Researcher: The target is a lactoylglutathione lyase-related lyase from Archaeoglobales: MGREVEKIDHVVVAVKDAEKAMRFFSELLGIEFDEIGEERNWKFKSYMSPEGLELLVPTSEDSETAKFIEKRGEGLFALSFKVSDAEKIAKKAEEMGIRIIGKIEREGFKEIFLHPKDCFGIQILLTEYKDYHGCTVALAMERKEDKYI

The starting binder is a nanobody: EVQLLESGGGLVQPGGSLRLSCAASGRNASTYSMGWFRQAPGKGREFVATIRPFRDTTYYGDSVKGRFTISRDNSKNTAYLQMNSLRAEDTAVYYCAALRVYNLGDRVLLRPHYWGQGTQVTVSS

Backbone model:
Amino acid sequence: MGREVEKIDHVVVAVKDAEKAMRFFSELLGIEFDEIGEERNWKFKSYMSPEGLELLVPTSEDSETAKFIEKRGEGLFALSFKVSDAEKIAKKAEEMGIRIIGKIEREGFKEIFLHPKDCFGIQILLTEYKDYHGCTVALAMERKEDKYI
Amino acid sequence: EVQLLESGGGLVQPGGSLRLSCAASGRNASTYSMGWFRQAPGKGREFVATIRPFRDTTYYGDSVKGRFTISRDNSKNTAYLQMNSLRAEDTAVYYCAALRVYNLGDRVLLRPHYWGQGTQVTVSS
Repeated sequence: MGREVEKIDHVVVAVKDAEKAMRFFSELLGIEFDEIGEERNWKFKSYMSPEGLELLVPTSEDSETAKFIEKRGEGLFALSFKVSDAEKIAKKAEEMGIRIIGKIEREGFKEIFLHPKDCFGIQILLTEYKDYHGCTVALAMERKEDKYI
Repeated sequence: EVQLLESGGGLVQPGGSLRLSCAASGRNASTYSMGWFRQAPGKGREFVATIRPFRDTTYYGDSVKGRFTISRDNSKNTAYLQMNSLRAEDTAVYYCAALRVYNLGDRVLLRPHYWGQGTQVTVSS
């Protein structure tokens, strides 16, 4: 039997301004972000670093990301666990009385969101993808023009 | 979206020098590393040099170490590649790139996002 949970995969920080946040973390920590793009259903734009830091910026005031920032300010929004079968764990979560907020599903990637009120105040993400050179979900799809040095 | 405007190519004799320039503009342009790749006829693109946007950390391809120097003027959002001690094998189209640079510990990943139009450098006697 494989492991149900492999690791903490990434943390999510909700921010107002992606360029300011990327500048801040690059200057402080020397990390860079890949632009993942816009998620239209959940109304955010995502930037991900291979170290496991994700920045979400809302694209609408009615998004969950915007509501979080309005109530709590910019800060830690979610915690992701890399899992072998997100649907199986989500079913177990429902049996435990944990609410599912929703999910994102793309080629080779699935992420299911658990309600923070049912998870000690933490929005838990169940993140499922192929192992990709030990990189985070941001690098799940290797690009043809990538170079290693 | 980032736009890259290159200049500075040309014909030079072996042992000579050239300086390439690349000006970046557009949304989030200041957050990208800037660098150069080159492509000789019939070959793939070869990494030449890159410089990070804020900390000015530089990386060089093995074939150009000690001869080429990359620098950046953040106020103009412009990178420069000083190419000294040029050799015939440096002949190529040089492409400016805006890229992400990830230090993974045991290796460094270069991920180009935007490319310039390319400029010809020819080293010939």

Where do they meet?

Modeller: Every structure and binding outcome here is computed, not measured. With each chain numbered sequentially, the binder's CDR1 and CDR2 loops meet the target around E19 to E32. CDR3 covers target E32 to D34 and P50, then runs along the tail, R143 to I149, which framework residues also touch.

Researcher: What happens with the binder changes S30→D and F54→R?

Modeller: S30 in CDR1 hydrogen-bonds to target E19 and R23, while F54 in CDR2 rests against target R23, S26 and E27. The pair is predicted to diminish binding. D30 touches R23 without either hydrogen bond, and R54 reaches only E27. Both probably loosen the hold on this helix, so the start remains the running best.

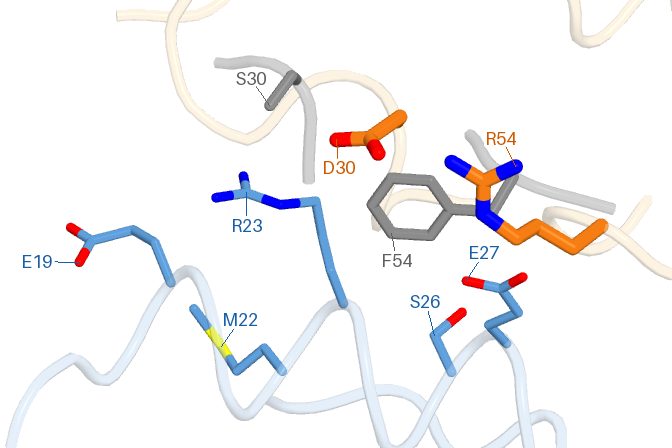
S30→D and F54→R beside target E19, R23, S26 and E27, with old side chains gray, new ones orange and target residues blue. Each close-up shows one of several predicted models, with close polar atoms joined by dashes; the text goes by what most predictions agree on, which may be fewer bonds.

Researcher: What about N28→G with R107→K?

Modeller: N28 in CDR1 only grazes target E19, M22 and Y47, and R107 in CDR3 lies against target Y148. The changes are predicted to be tolerated, without gain, and are not kept. G28 has no steady contact, while K107 still meets Y148, plausibly because lysine offers a similarly long side chain.

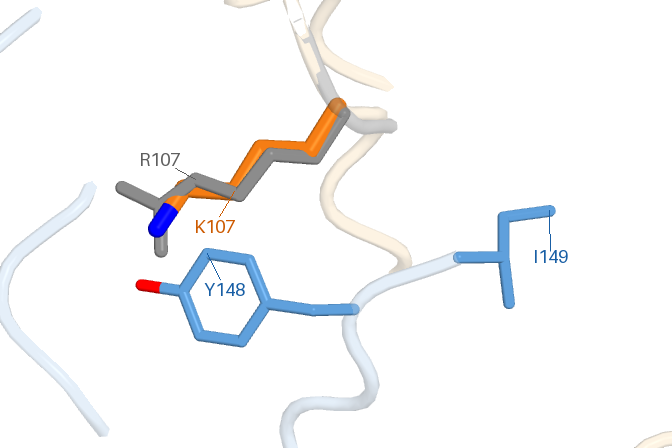
R107→K near target Y148 and I149, with the old binder laid onto the new pose.

Researcher: And Y102→F with L110→D, both in CDR3?

Modeller: Y102 hydrogen-bonds to the backbone of target D34 and touches P50. L110 pairs its backbone with target K147 and sits against K147 and I149. The modelled interaction gets much weaker, and no reliable pose emerges. Losing a hydroxyl or placing a charge beside nonpolar I149 could each be responsible.

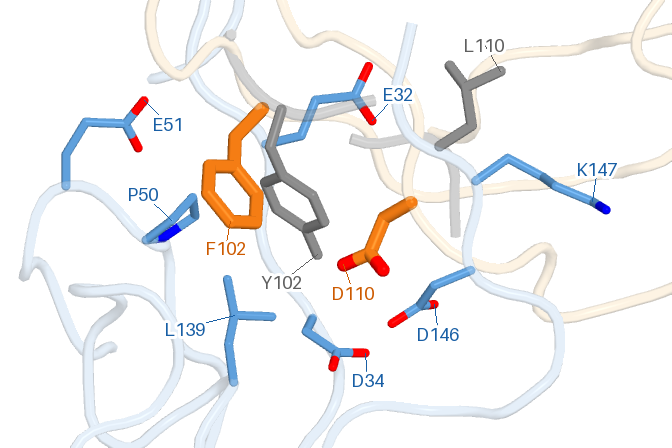
Y102→F and L110→D laid onto the earlier pose, near target D34, P50 and K147.

Researcher: What does V108→I do?

Modeller: V108 in CDR3 touches target I149 and forms a backbone hydrogen bond with it. Predicted binding is about unchanged, so the start stays. Isoleucine preserves both contacts, as expected of a similar branched side chain, although binder Y59 loses touch with I149.

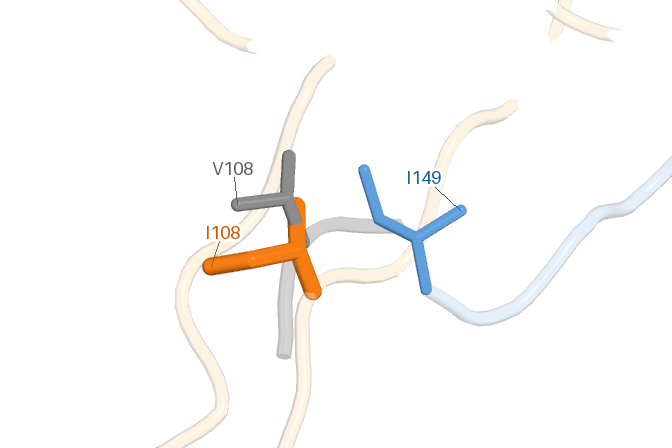
V108→I beside target I149.

Researcher: Suppose V108→I comes with L104→F.

Modeller: L104 in CDR3 leans on target P50, and V108 on target I149. This pair is predicted to boost binding and becomes the running best. Both positions keep their partners, and binder Y102 now reaches target L139. Since V108→I alone is neutral, the phenylalanine probably drives the gain, perhaps by fitting this nonpolar patch better.

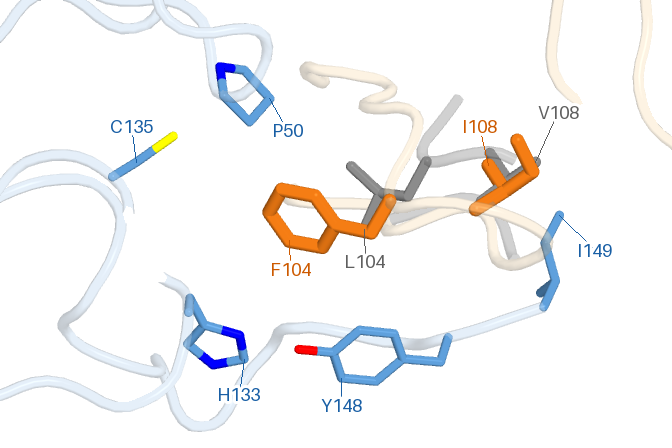
L104→F and V108→I near target P50, H133, Y148 and I149.

Researcher: How does Y102→H fare?

Modeller: In the running best, Y102 touches target E32, P50 and L139. The change brings a large predicted gain and is carried forward. H102 contacts target E32, F33 and P50 and hydrogen-bonds to D34, which also gains a bond from binder H113. The smaller ring, with its nitrogen donors, seems well suited to this acidic stretch.

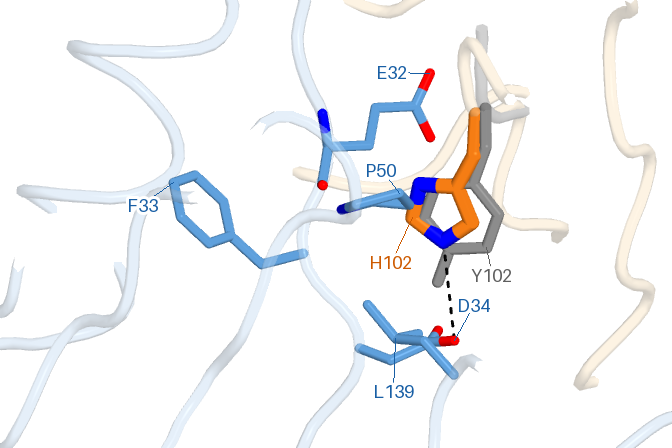
Y102→H among target E32, F33, D34, P50 and L139.

Researcher: What about R52→D in CDR2?

Modeller: R52 forms a salt bridge with target E32 and a hydrogen bond to the backbone of G30. Reversing its charge is predicted to be damaging, so arginine stays. D52 hardly reaches E32, and binder R55, H102 and N103 each lose a contact. A short acid probably cannot span the gap, and E32 would repel it.

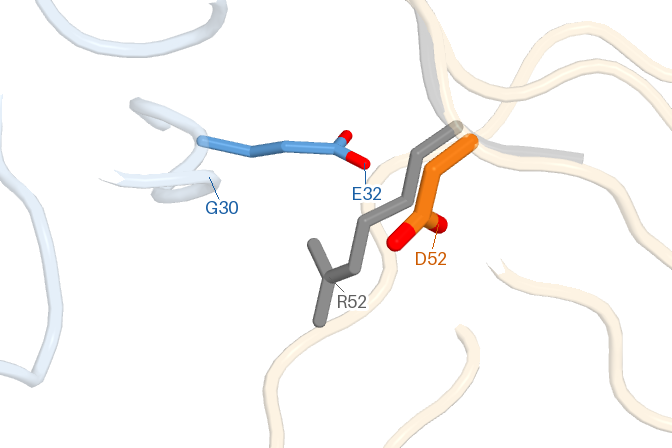
R52→D near target G30 and E32.

Researcher: And R100→Y in CDR3?

Modeller: R100 lies against target F33 and hydrogen-bonds to its backbone. The predicted loss is large. Y100 touches target E35 instead, while binder N28 loses target E19, and binder F54 and R55 lose target E27. This suggests that the arginine helps seat the other loops too.

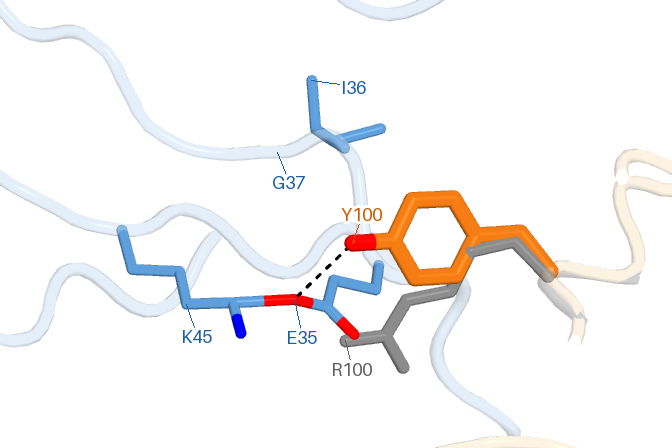
R100→Y near target E35, I36, G37 and K45, with the old binder laid onto the new pose.

Researcher: What comes of F104→Y?

Modeller: F104 now sits against target H133 and Y148. The modelled interaction is about as strong as before, and phenylalanine stays. Tyrosine touches the same residues, so its hydroxyl appears to add nothing useful.

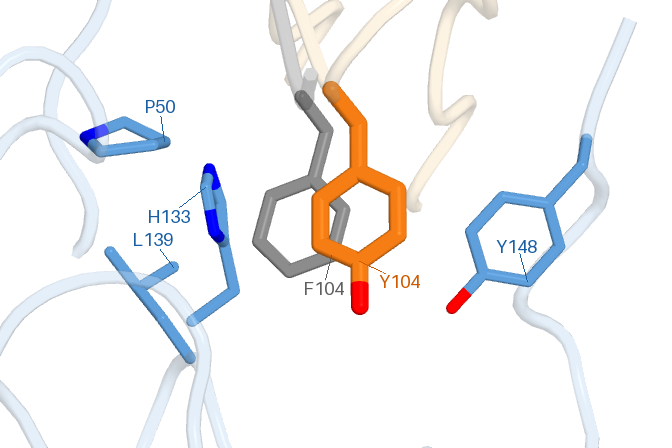
F104→Y among target P50, H133, L139 and Y148.

Researcher: How about T31→W with L110→N?

Modeller: T31 in CDR1 touches target M22, and L110 lies along target K147 and I149. Together the changes are predicted to diminish binding sharply, leaving the binder's placement uncertain. Tryptophan may crowd the helix, or asparagine may be too polar for the tail; this trial cannot separate them.

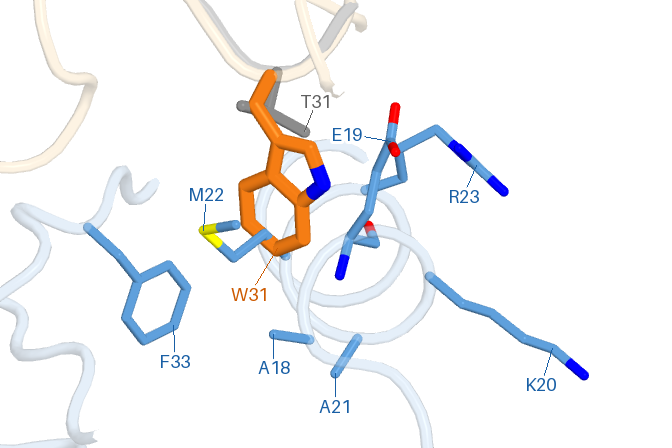
T31→W laid onto the earlier pose, near target E19, M22, R23 and F33.

Researcher: What does R100→Q do?

Modeller: It replaces the arginine that holds target F33 and its backbone. The modelled interaction gets far weaker. Q100 touches target D34 instead, and binder S33 and V101 lose their hydrogen bonds to target E32. Neither an aromatic nor a neutral polar replacement serves, so arginine's reach and charge probably both matter.

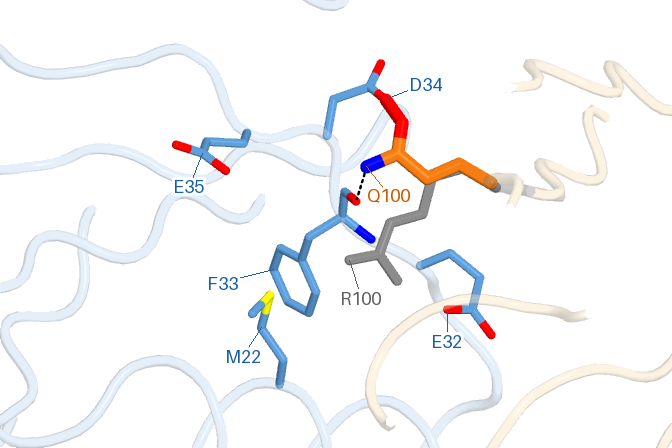
R100→Q near target E32, F33, D34 and E35.

Researcher: And N28→D with L110→P?

Modeller: In the running best, N28 contacts target E19 and M22, while L110 has its backbone bond to target K147. The pair is predicted to be severely damaging, with no dependable pose to inspect. Proline lacks the amide hydrogen used in strand pairing, and aspartate could repel E19, but neither cause is isolated.

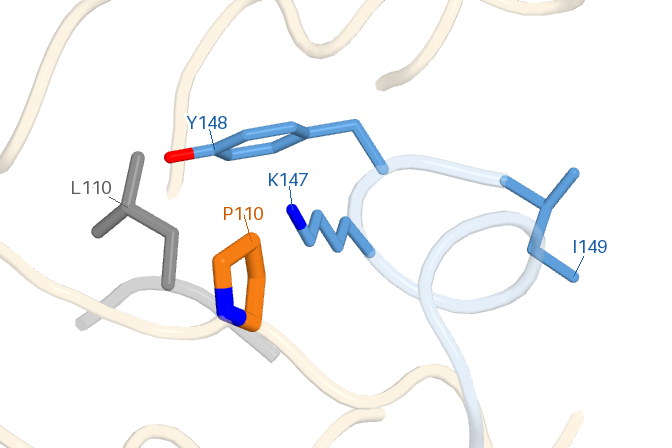
L110→P beside target K147, Y148 and I149.

Researcher: What about R27→Y with R111→Y?

Modeller: R27 in CDR1 forms a salt bridge with target E35, near K45. R111 in CDR3 bridges to target D34 and D146, bonds to the M141 backbone and lies against R143. There is a large predicted loss, and the pose is unresolved. Removing the salt bridges probably outweighs any relief from nearby positive charges, though each arginine's share is unknown.

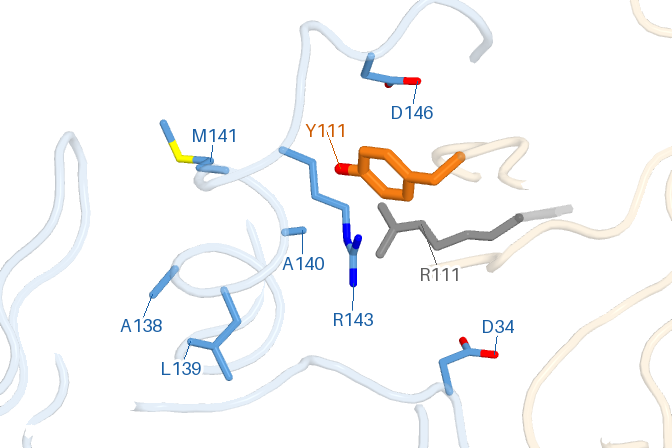
R111→Y among target D34, M141, R143 and D146.

Researcher: How does F104→W fare?

Modeller: The phenylalanine contacts target H133 and Y148. Tryptophan is predicted to be tolerated, with no advantage, and is not kept. It retains both partners and adds target P50 and A140, so touching more residues need not improve predicted binding.

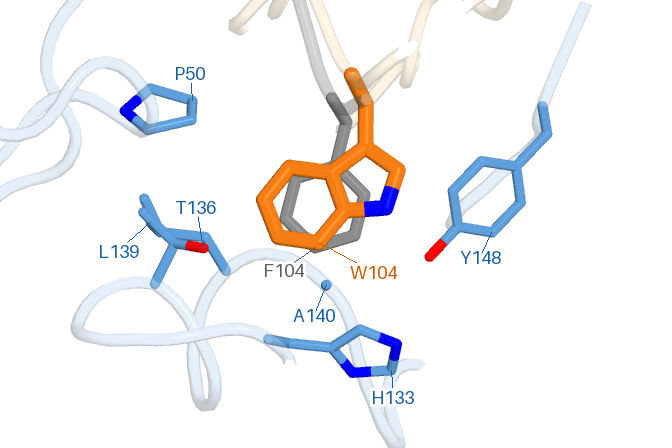
F104→W among target P50, H133, A140 and Y148.

Researcher: And L99→F with F104→M?

Modeller: L99 in CDR3 just brushes target E32, while F104 rests on target H133 and Y148. The modelled interaction gets much weaker. F99 still hardly meets E32, and M104 touches only target P50. Binder H102 and N103 lose their hydrogen bonds to target D34 and E51, respectively. Either change might reshape the loop.

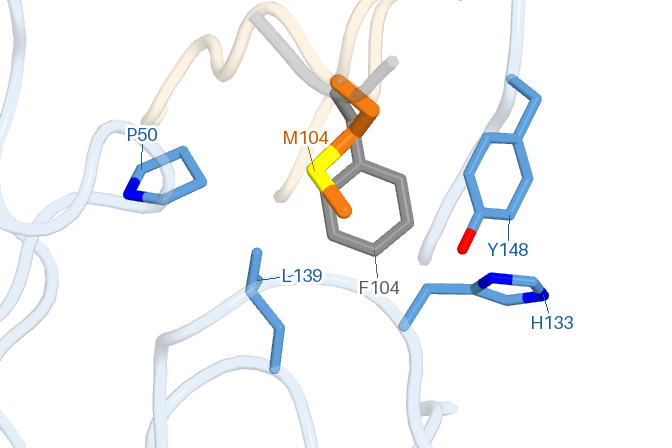
F104→M near target P50, H133, L139 and Y148.

Researcher: What happens with F104→I and H113→R?

Modeller: F104 has those same H133 and Y148 contacts, and H113 in CDR3 hydrogen-bonds to target D34. The pair is predicted to be advantageous and becomes the running best. I104 nestles against target P50, L139 and Y148, and binder R111 also reaches L139. R113 has no stable partner, binder H102 loses target F33, and binder N103 loses target E51. Better nonpolar packing or added positive charge near an acidic surface may help, but the contacts do not settle which.

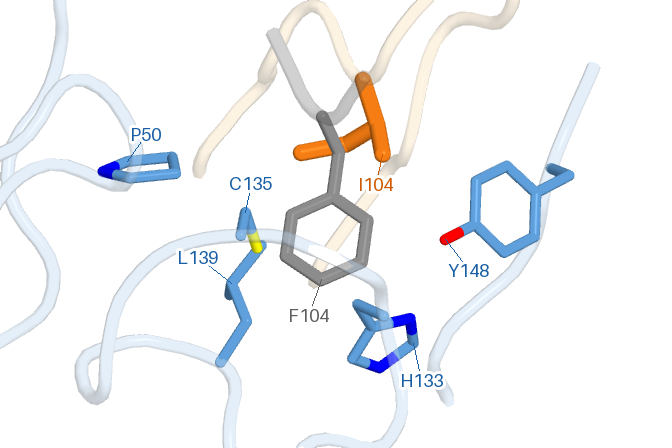
F104→I among target P50, H133, L139 and Y148.

Researcher: What about L110→W?

Modeller: L110 pairs with the backbone of target K147 and touches I149. Tryptophan is predicted to diminish binding, so leucine stays. W110 keeps both contacts, but binder F47 loses target K147, I108 stops packing against target I149, and W115 loses its hydrogen bond to target E145. The bulky ring probably disturbs its neighbours.

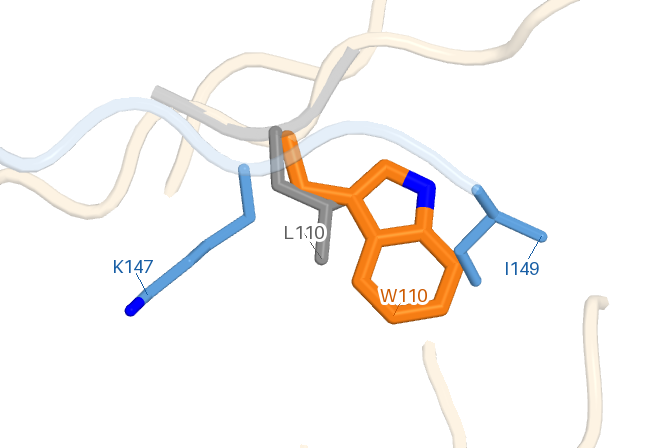
L110→W beside target K147 and I149.

Researcher: Which design is best overall?

Modeller: The one carrying Y102→H, L104→I, V108→I and H113→R relative to the start. Its predicted binding is far stronger, and its interface is modelled with confidence.

Its sequence is: EVQLLESGGGLVQPGGSLRLSCAASGRNASTYSMGWFRQAPGKGREFVATIRPFRDTTYYGDSVKGRFTISRDNSKNTAYLQMNSLRAEDTAVYYCAALRVHNIGDRILLRPRYWGQGTQVTVSS

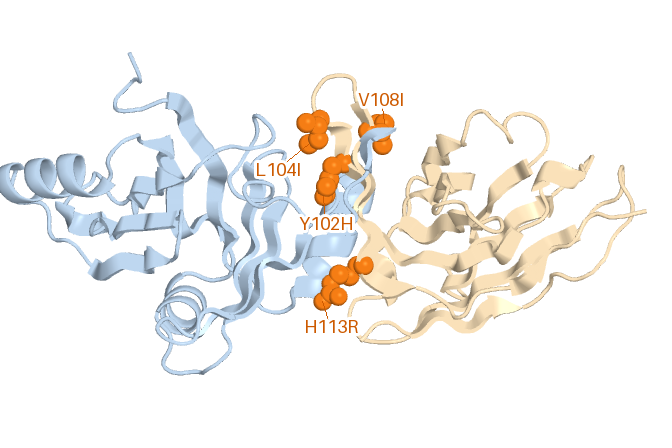
The final complex, with the target pale blue, the binder pale orange and side chains that differ from the start as orange spheres.

Researcher: What does this target want from a binder?

Modeller: The predictions favor positive charges and hydrogen-bond donors around its acidic residues. Binder R52 pairs with target E32, R100 holds the backbone of target F33, and H102 bonds to target D34; single changes support all three. Binder R111 bridges target D34 and D146, though it is only replaced alongside another change.

They also favor backbone pairing with target K147 and I149, through valine or isoleucine at binder position 108 and leucine at 110. Binder position 104 suits a largely nonpolar side chain near target P50 and Y148. Phenylalanine, tyrosine and tryptophan are comparable there, and isoleucine does better when accompanied by R113.

The predictions disfavor aspartate at binder position 52, tyrosine or glutamine at 100, and tryptophan at 110. Aspartate, asparagine and proline at 110 each appear only in paired changes, but all those pairs bring large predicted losses, as does L99→F with F104→M.